Designing a minibinder against an Elusimicrobiota metallopeptidase family protein

This site posed a problem of mixed chemistry: a strand rich in greasy side chains lay beside helices bearing histidines and charged residues. A binder had to cover the nonpolar patches while compensating any polar groups it cut off from water. The target was a metallopeptidase family protein from an Elusimicrobiota bacterium, possibly a single domain of it, and the binder had 92 residues.

Target sequence: MDMNQFEKIIEEAFNRIPRKFKKILEKENIRLLPRESVPAAVKDKFKNSIVFGVFIGVPHNKRSIFNIQSEPTRIELYKESFVMAFTEQEEMETQIIKTVIHEIGHYFGFSEDELRNYLV

Starting binder: SSNLPYRFDVEISEEDDELVLFLTIDVENATDEEVAEVVDKVADVLNNSGERLIIDAGIMDPNADILGLSIIGLPLEKLEELKESLEEVLSQ

The two are predicted to dock like this:
């Protein structure tokens, strides 16, 4: 899997999100950022772990008129991690989609039950 | 364990026939050094688990007030062991 294929799958996952949530993500400029590999600092800290993604920022349910955000909220996804974890293409693509949906659930502060009900 | 108790939540749930452990830690008013210590405690639990973990959506931003982590790809018994270890470390 190359970066272009990875980006396409992430876009397909984003397109599965209900329109009302996509509008909020777009309005707040939340970025899904595909990356080749996990940063060295993350690998050094979590030595035996495969890291699919990192959510950076304050979840949406913590955002209020009194909440001040110091950095842009973003979701980074790591192609190398999915390639390491899966040998079957279909399983890898399925997991990329699940990871995107799960990261977005973190932003909205959804429970796992809410994720099942709202995001595929 | 640190001098500062952390508000945290550790839940195990099922999503599309896959079990997920979801951890959040409130680090409001923590210094950068205290946040790094919390991250180290969590990482030590995970690194000492004896499992190769699949981490789905970690929060690594020291400027955020909430740290979060999801763990997938393990059976319930293993996720329960991780939950207990995380609760023990974070309750101090």
């Amino acid at each position: 899997m190359d970066m272009n294929q990875f980006e396409k799958i992430i876009e397909e996952a984003f397109n599965r999100i209900p329109r009302k949530f996509k509008k909020i993500l777009e309005k707040e400029n939340i970025r899904l950022l595909p990356r080749e590999s996990v940063p060295a600092a993350v690998k050094d800290k979590f030595k035996n772990s495969i890291v699919f993604g990192v959510f950076i920022g304050v979840p949406h349910n913590k955002r209020s008129i009194f909440n001040i955000q110091s950095e842009p909220t973003r979701i980074e996804l790591y192609k190398e991690s999915f390639v390491m974890a899966f040998t079957e293409q279909e399983e890898m693509e399925t997991q990329i989609i699940k990871t995107v949906i799960h990261e977005i659930g973190h932003y909205f502060g959804f429970s796992e039950d809410e994720l099942r009900n709202y995001l595929v | 364990s640190s001098n500062l108790p952390y508000r945290f939540d550790v839940e195990i749930s099922e999503e599309d026939d896959e079990l997920v452990l979801f951890l959040t830690i409130d680090v409001e008013n923590a210094t950068d050094e205290e946040v790094a210590e919390v991250v180290d405690k969590v990482a030590d639990v995970l690194n000492n688990s004896g499992e190769r973990l699949i981490i789905d959506a970690g929060i690594m931003d020291p400027n955020a007030d909430i740290l979060g982590l999801s763990i997938i790809g393990l059976p319930l018994e293993k996720l329960e062991e991780l939950k207990e270890s995380l609760e023990e470390v974070l309750s101090q």

Every structure and every verdict on binding here came from prediction, not measurement. Each trial modified the incumbent, the best design up to that point. Replaced residues belong to the binder and their contact partners to the target.

Trial 1 combined Phe22Tyr, Leu46Lys and Asp61Met. Phe22 had rested against His106 and Leu46 against Phe46, while Asp61 only grazed Ile56 and Gly57. With these replacements, predicted affinity fell. The variant could not be placed reliably on the target. Adding polar groups at nonpolar contacts may have hurt, but no single replacement could be blamed.

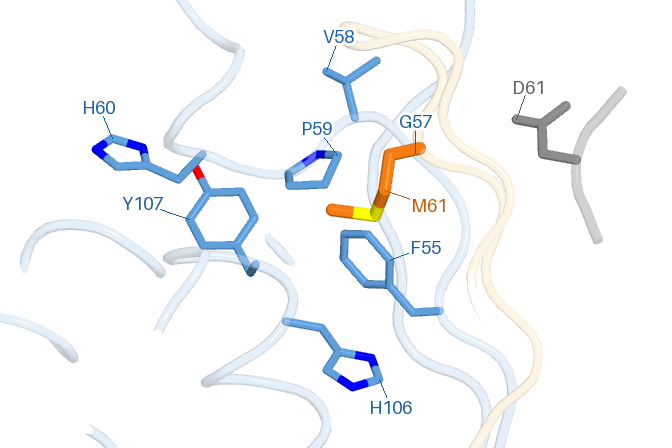
Asp61Met near target Phe55, Gly57 and His60, overlaid on the earlier pose, with the old side chain gray, the new one orange and target residues blue. These views use one predicted model apiece and draw its polar contacts as dashes; some don't hold up in repeat predictions, and the text doesn't count them.

Trial 2 made Ile66Tyr on the fourth strand, where isoleucine had no lasting partner. The mutant looked like an improvement in the model and became the incumbent. Tyr66 lay against Gly109, probably because a long, flat ring could reach the backbone that glycine leaves exposed.

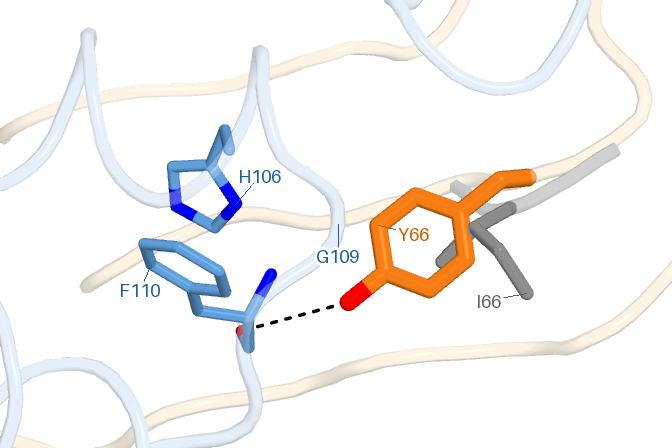
Ile66Tyr near target His106, Gly109 and Phe110, with the old binder overlaid on the new pose.

Trial 3 made Ile55Lys on the third strand. Ile55 had nestled among Phe46, Ser49 and Val51, its backbone paired with Ile50 and Phe52. The computed verdict was strongly detrimental. Lysine preserved the pairing but lost Val51, suggesting that backbone hydrogen bonds could not make up for a charge in this greasy patch.

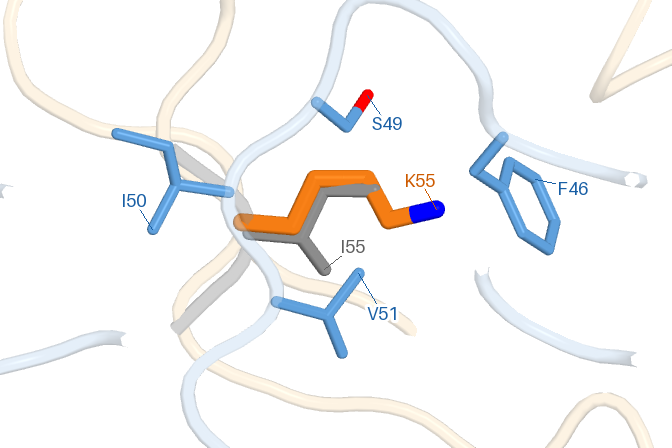
Ile55Lys with target Phe46, Ser49, Ile50 and Val51.

Trial 4 made Glu15Ala on the first strand, removing a carboxylate that hydrogen-bonded to His102 but sat near the like-charged Glu112. The change left predicted affinity essentially unaltered, and the incumbent stayed. Alanine merely brushed Glu112 and Arg116. Relief from repulsion may have offset the lost bond.

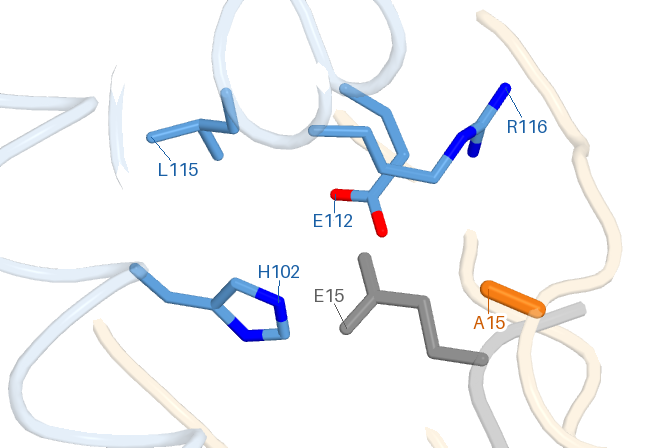
Glu15Ala with target His102, Glu112, Leu115 and Arg116.

Trial 5 combined Asp56Asn, Gly58Met and Leu69Gln. Asp56 had hydrogen-bonded to Gln95, Thr99 and His102, Gly58 had paired with the Phe55 backbone, and Leu69 had skimmed His106. According to the model, the set likely had little effect on binding, and it was dropped. Asn56 lost His102, Met58 reached Phe46, Val51 and Val54, and Gln69 made little contact. Gains and losses may have cancelled.

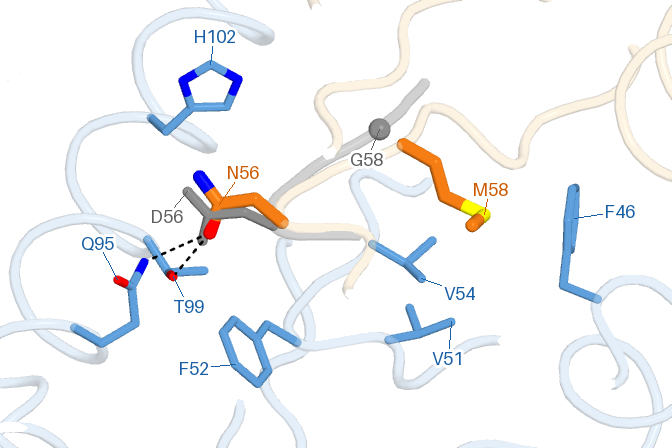
Asp56Asn and Gly58Met with target Phe46, Val51, Val54, Gln95, Thr99 and His102.

Trial 6 made Ile54Phe, at a third-strand position that leaned on Phe52. Predicted association was favored over the incumbent's, and the replacement was kept. The ring retained Phe52 and added Ile50 and Ala85, apparently covering nonpolar surface beyond the reach of isoleucine.

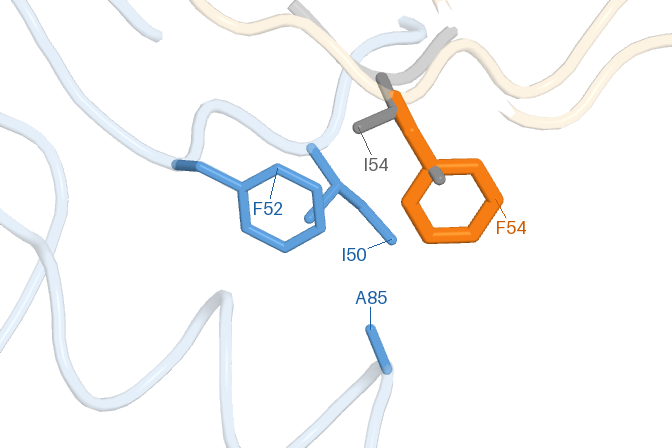
Ile54Phe with target Ile50, Phe52 and Ala85.

Trial 7 made Leu53Arg. Leu53 had touched Ser49 and paired with the backbones of Asn48 and Ile50. Modelled affinity fell sharply. Arginine gained a hydrogen bond to Ser49, but the pairing with Asn48 disappeared, so the end of the strand may have been less well seated in this variant.

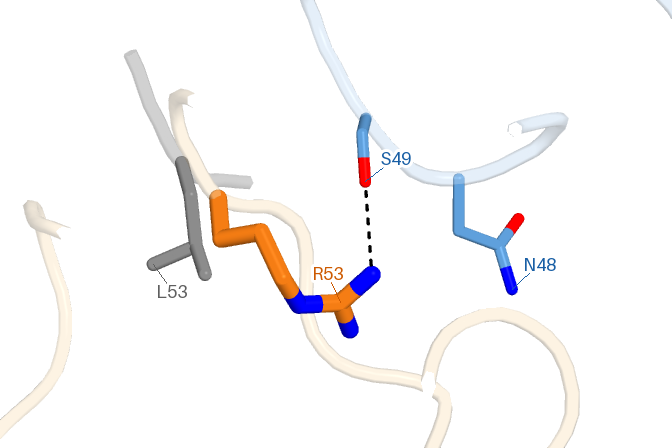
Leu53Arg with target Asn48 and Ser49.

Trial 8 combined Glu18Leu, Phe22Tyr and Asp40Pro. Glu18 and Asp40 had formed salt bridges with Lys98 and Lys45 respectively, and Phe22 had sat among His102, Gly105, His106, Glu112 and Leu115. The prediction looked like a large step backward, and no dependable binding arrangement emerged. Lost charge pairs, a proline in a helix and a buried hydroxyl were all plausible causes.

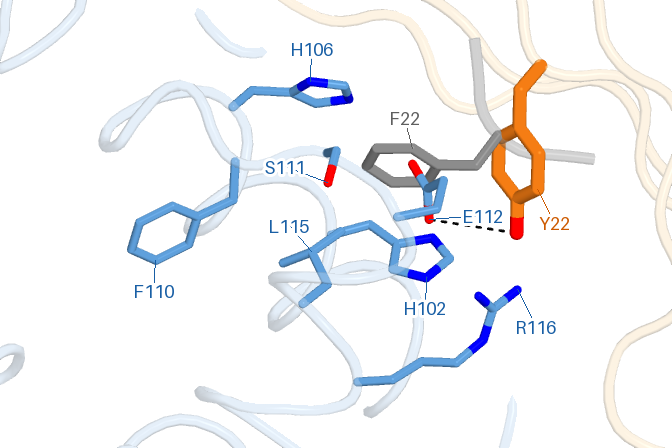
Phe22Tyr with target His102, His106, Glu112 and Leu115.

Trial 9 combined Glu15Ala, Gly58Asn and Leu69Ile. Glu15 had bonded to His102, while Gly58 and Leu69 made only glancing contacts, both including His106. The predicted verdict was severely detrimental. Asn58 pressed against Phe55 and His106, and the other new residues scarcely met the target. Glu15Ala had been neutral in an earlier incumbent, which cast suspicion on its companions without singling out either.

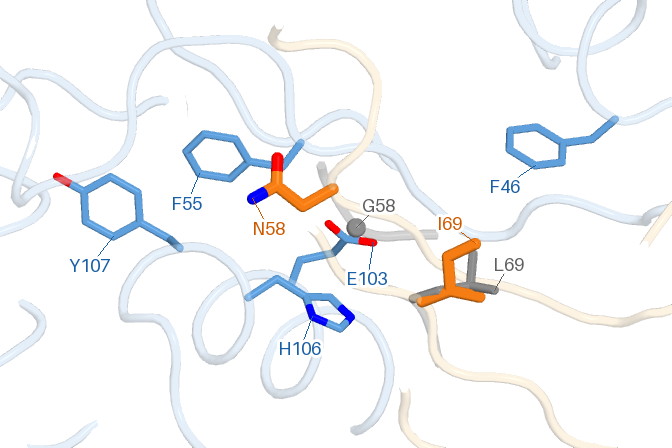
Gly58Asn and Leu69Ile with target Phe46, Phe55, Glu103, His106 and Tyr107.

Trial 10 made Asn47Gln in the first helix. Asn47 had hydrogen-bonded to the backbones of Lys45 and Lys47, and through its own backbone to Asn48. The change greatly decreased computed affinity. Glutamine made none of those bonds, probably because the extra methylene carried its amide out of position.

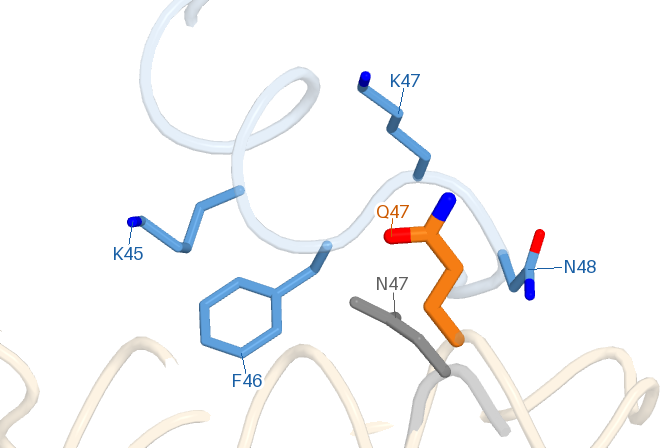
Asn47Gln with target Lys45, Phe46, Lys47 and Asn48.

Trial 11 combined Asp32Glu, Leu53Arg and Met60Phe. Asp32 had no regular partner, Leu53 still lay along Asn48, Ser49 and Ile50, and Met60, in a loop, touched Phe46. By the model's account the set likely enhanced binding, and all three were carried forward. Glu32 stayed clear of the target, and Phe60 contacted both Phe46 and Val54. This time Arg53 kept the Asn48 pairing while bonding to Ser49 and the Lys47 backbone. Since arginine alone had fared badly, its value apparently depended on context. Broader coverage by Phe60 may have helped, but it was never tested separately.

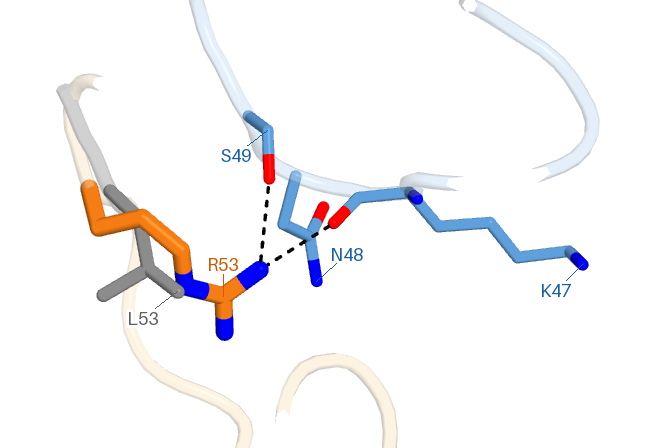
Leu53Arg with target Lys47, Asn48 and Ser49.

Trial 12 made Glu11Val on the first strand, where glutamate lay against Glu112. Modelled association was disfavored relative to the incumbent. Valine touched the same residue, so the contacts did not explain the decline.

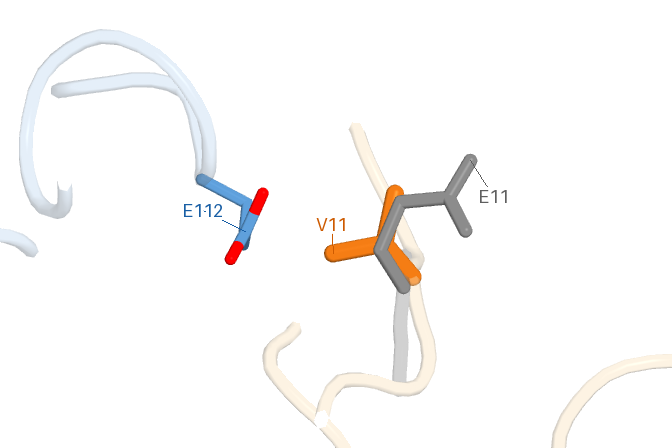
Glu11Val with target Glu112.

Trial 13 made Ser70Gln on the fourth strand. Ser70 had touched His102 and hydrogen-bonded to His106. Expected affinity dropped steeply. Glutamine bonded to His102 instead, and the binder's Asp9 and Glu11 lost their contacts around Ser111 and Glu112. The longer side chain may have shifted the sheet on the target helix.

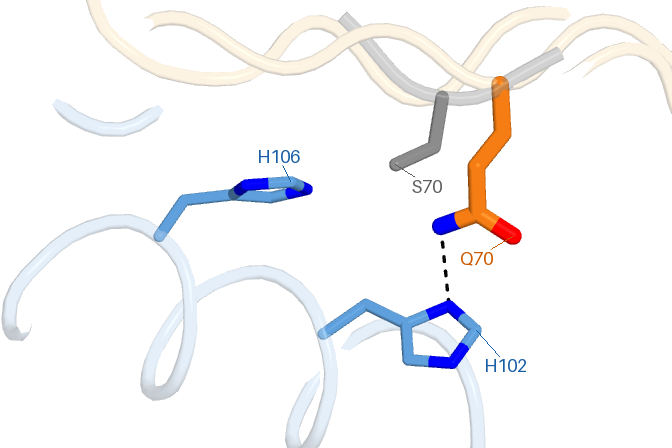
Ser70Gln with target His102 and His106.

Trial 14 made Leu69Tyr, where the leucine's backbone had hydrogen-bonded to His106. The mutant looked like a major setback in the prediction. Tyrosine reached Phe46 but lost that bond, and the binder's Asp56 came close to the like-charged Glu103. Accommodating the ring probably disturbed the surrounding fit.

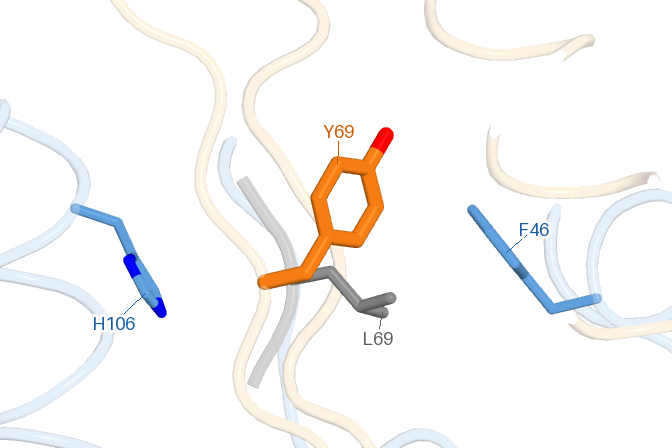
Leu69Tyr with target Phe46 and His106.

Trial 15 made Ile59Thr, at a third-strand residue contacting Phe55, His106 and Tyr107. The computed effect was inconsequential, and isoleucine was retained. Threonine kept Phe55 and traded the other contacts for a hydrogen bond to Glu103, seemingly an even exchange.

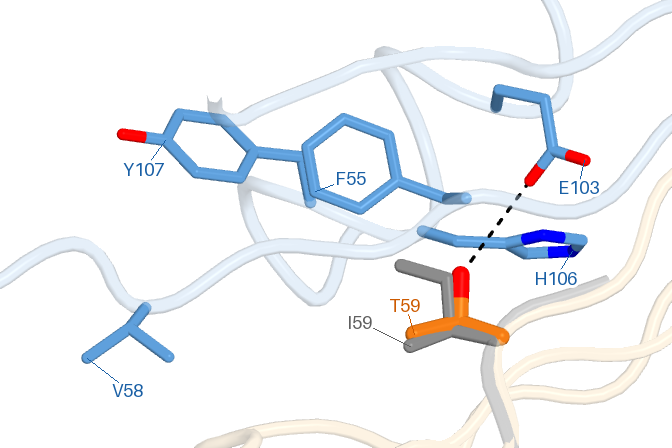
Ile59Thr with target Phe55, Val58, Glu103, His106 and Tyr107.

Trial 16 made Gly68Ala on the fourth strand, where glycine had only brushed His106. The change greatly decreased predicted affinity. The methyl group met His106, and the binder's Asp9 and Glu11 again lost contacts around Ser111 and Glu112, suggesting that even this small addition wedged the surfaces apart.

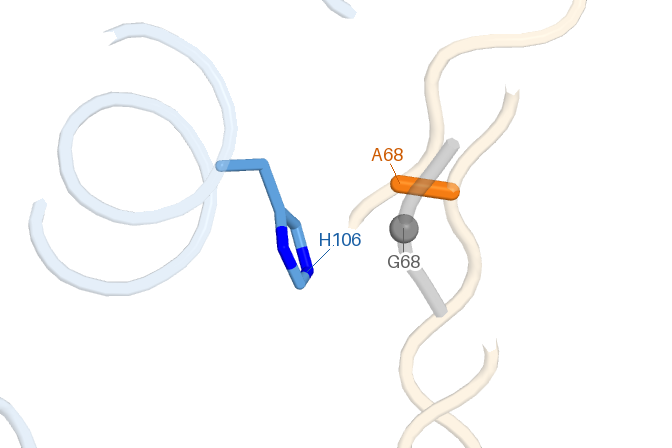
Gly68Ala with target His106.

The best design overall came from trial 11 and carried Asp32Glu, Leu53Arg, Ile54Phe, Met60Phe and Ile66Tyr. Its predicted binding was far better than the starting binder's, and its interface was modelled with confidence.

Final binder: SSNLPYRFDVEISEEDDELVLFLTIDVENATEEEVAEVVDKVADVLNNSGERRFIDAGIFDPNADYLGLSIIGLPLEKLEELKESLEEVLSQ

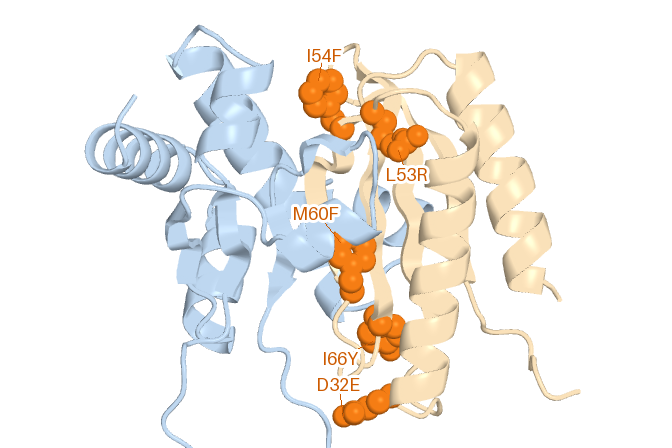
The final complex, with the target pale blue, the binder pale orange and side chains that differ from the start as orange spheres.

The predictions favored a binder whose third strand paired with the target backbone from Asn48 to Phe55, supported by nonpolar side chains: Ile55 toward Phe46 and Val51, and Phe54 toward Ile50, Phe52 and Ala85. Tyr66 over the target's Gly109 was the other individually supported gain. The binder's Phe60 and Arg53 were favored only together and alongside Glu32. Its Phe22, set against the histidine-bearing helix, and its salt bridges from Glu18 and Asp40 seemed worth preserving, though none was tested alone.

Elsewhere the predictions favored a close fit: the short amide of binder Asn47 against the target's loop backbone, and binder Gly68 and Ser70, with Leu69 between them, facing His102 and His106. Binder positions 15 and 59 tolerated smaller residues. The replacements to avoid were a charge at 55, a longer amide at 47, valine at 11, arginine at 53 on its own, and added bulk at 68 to 70.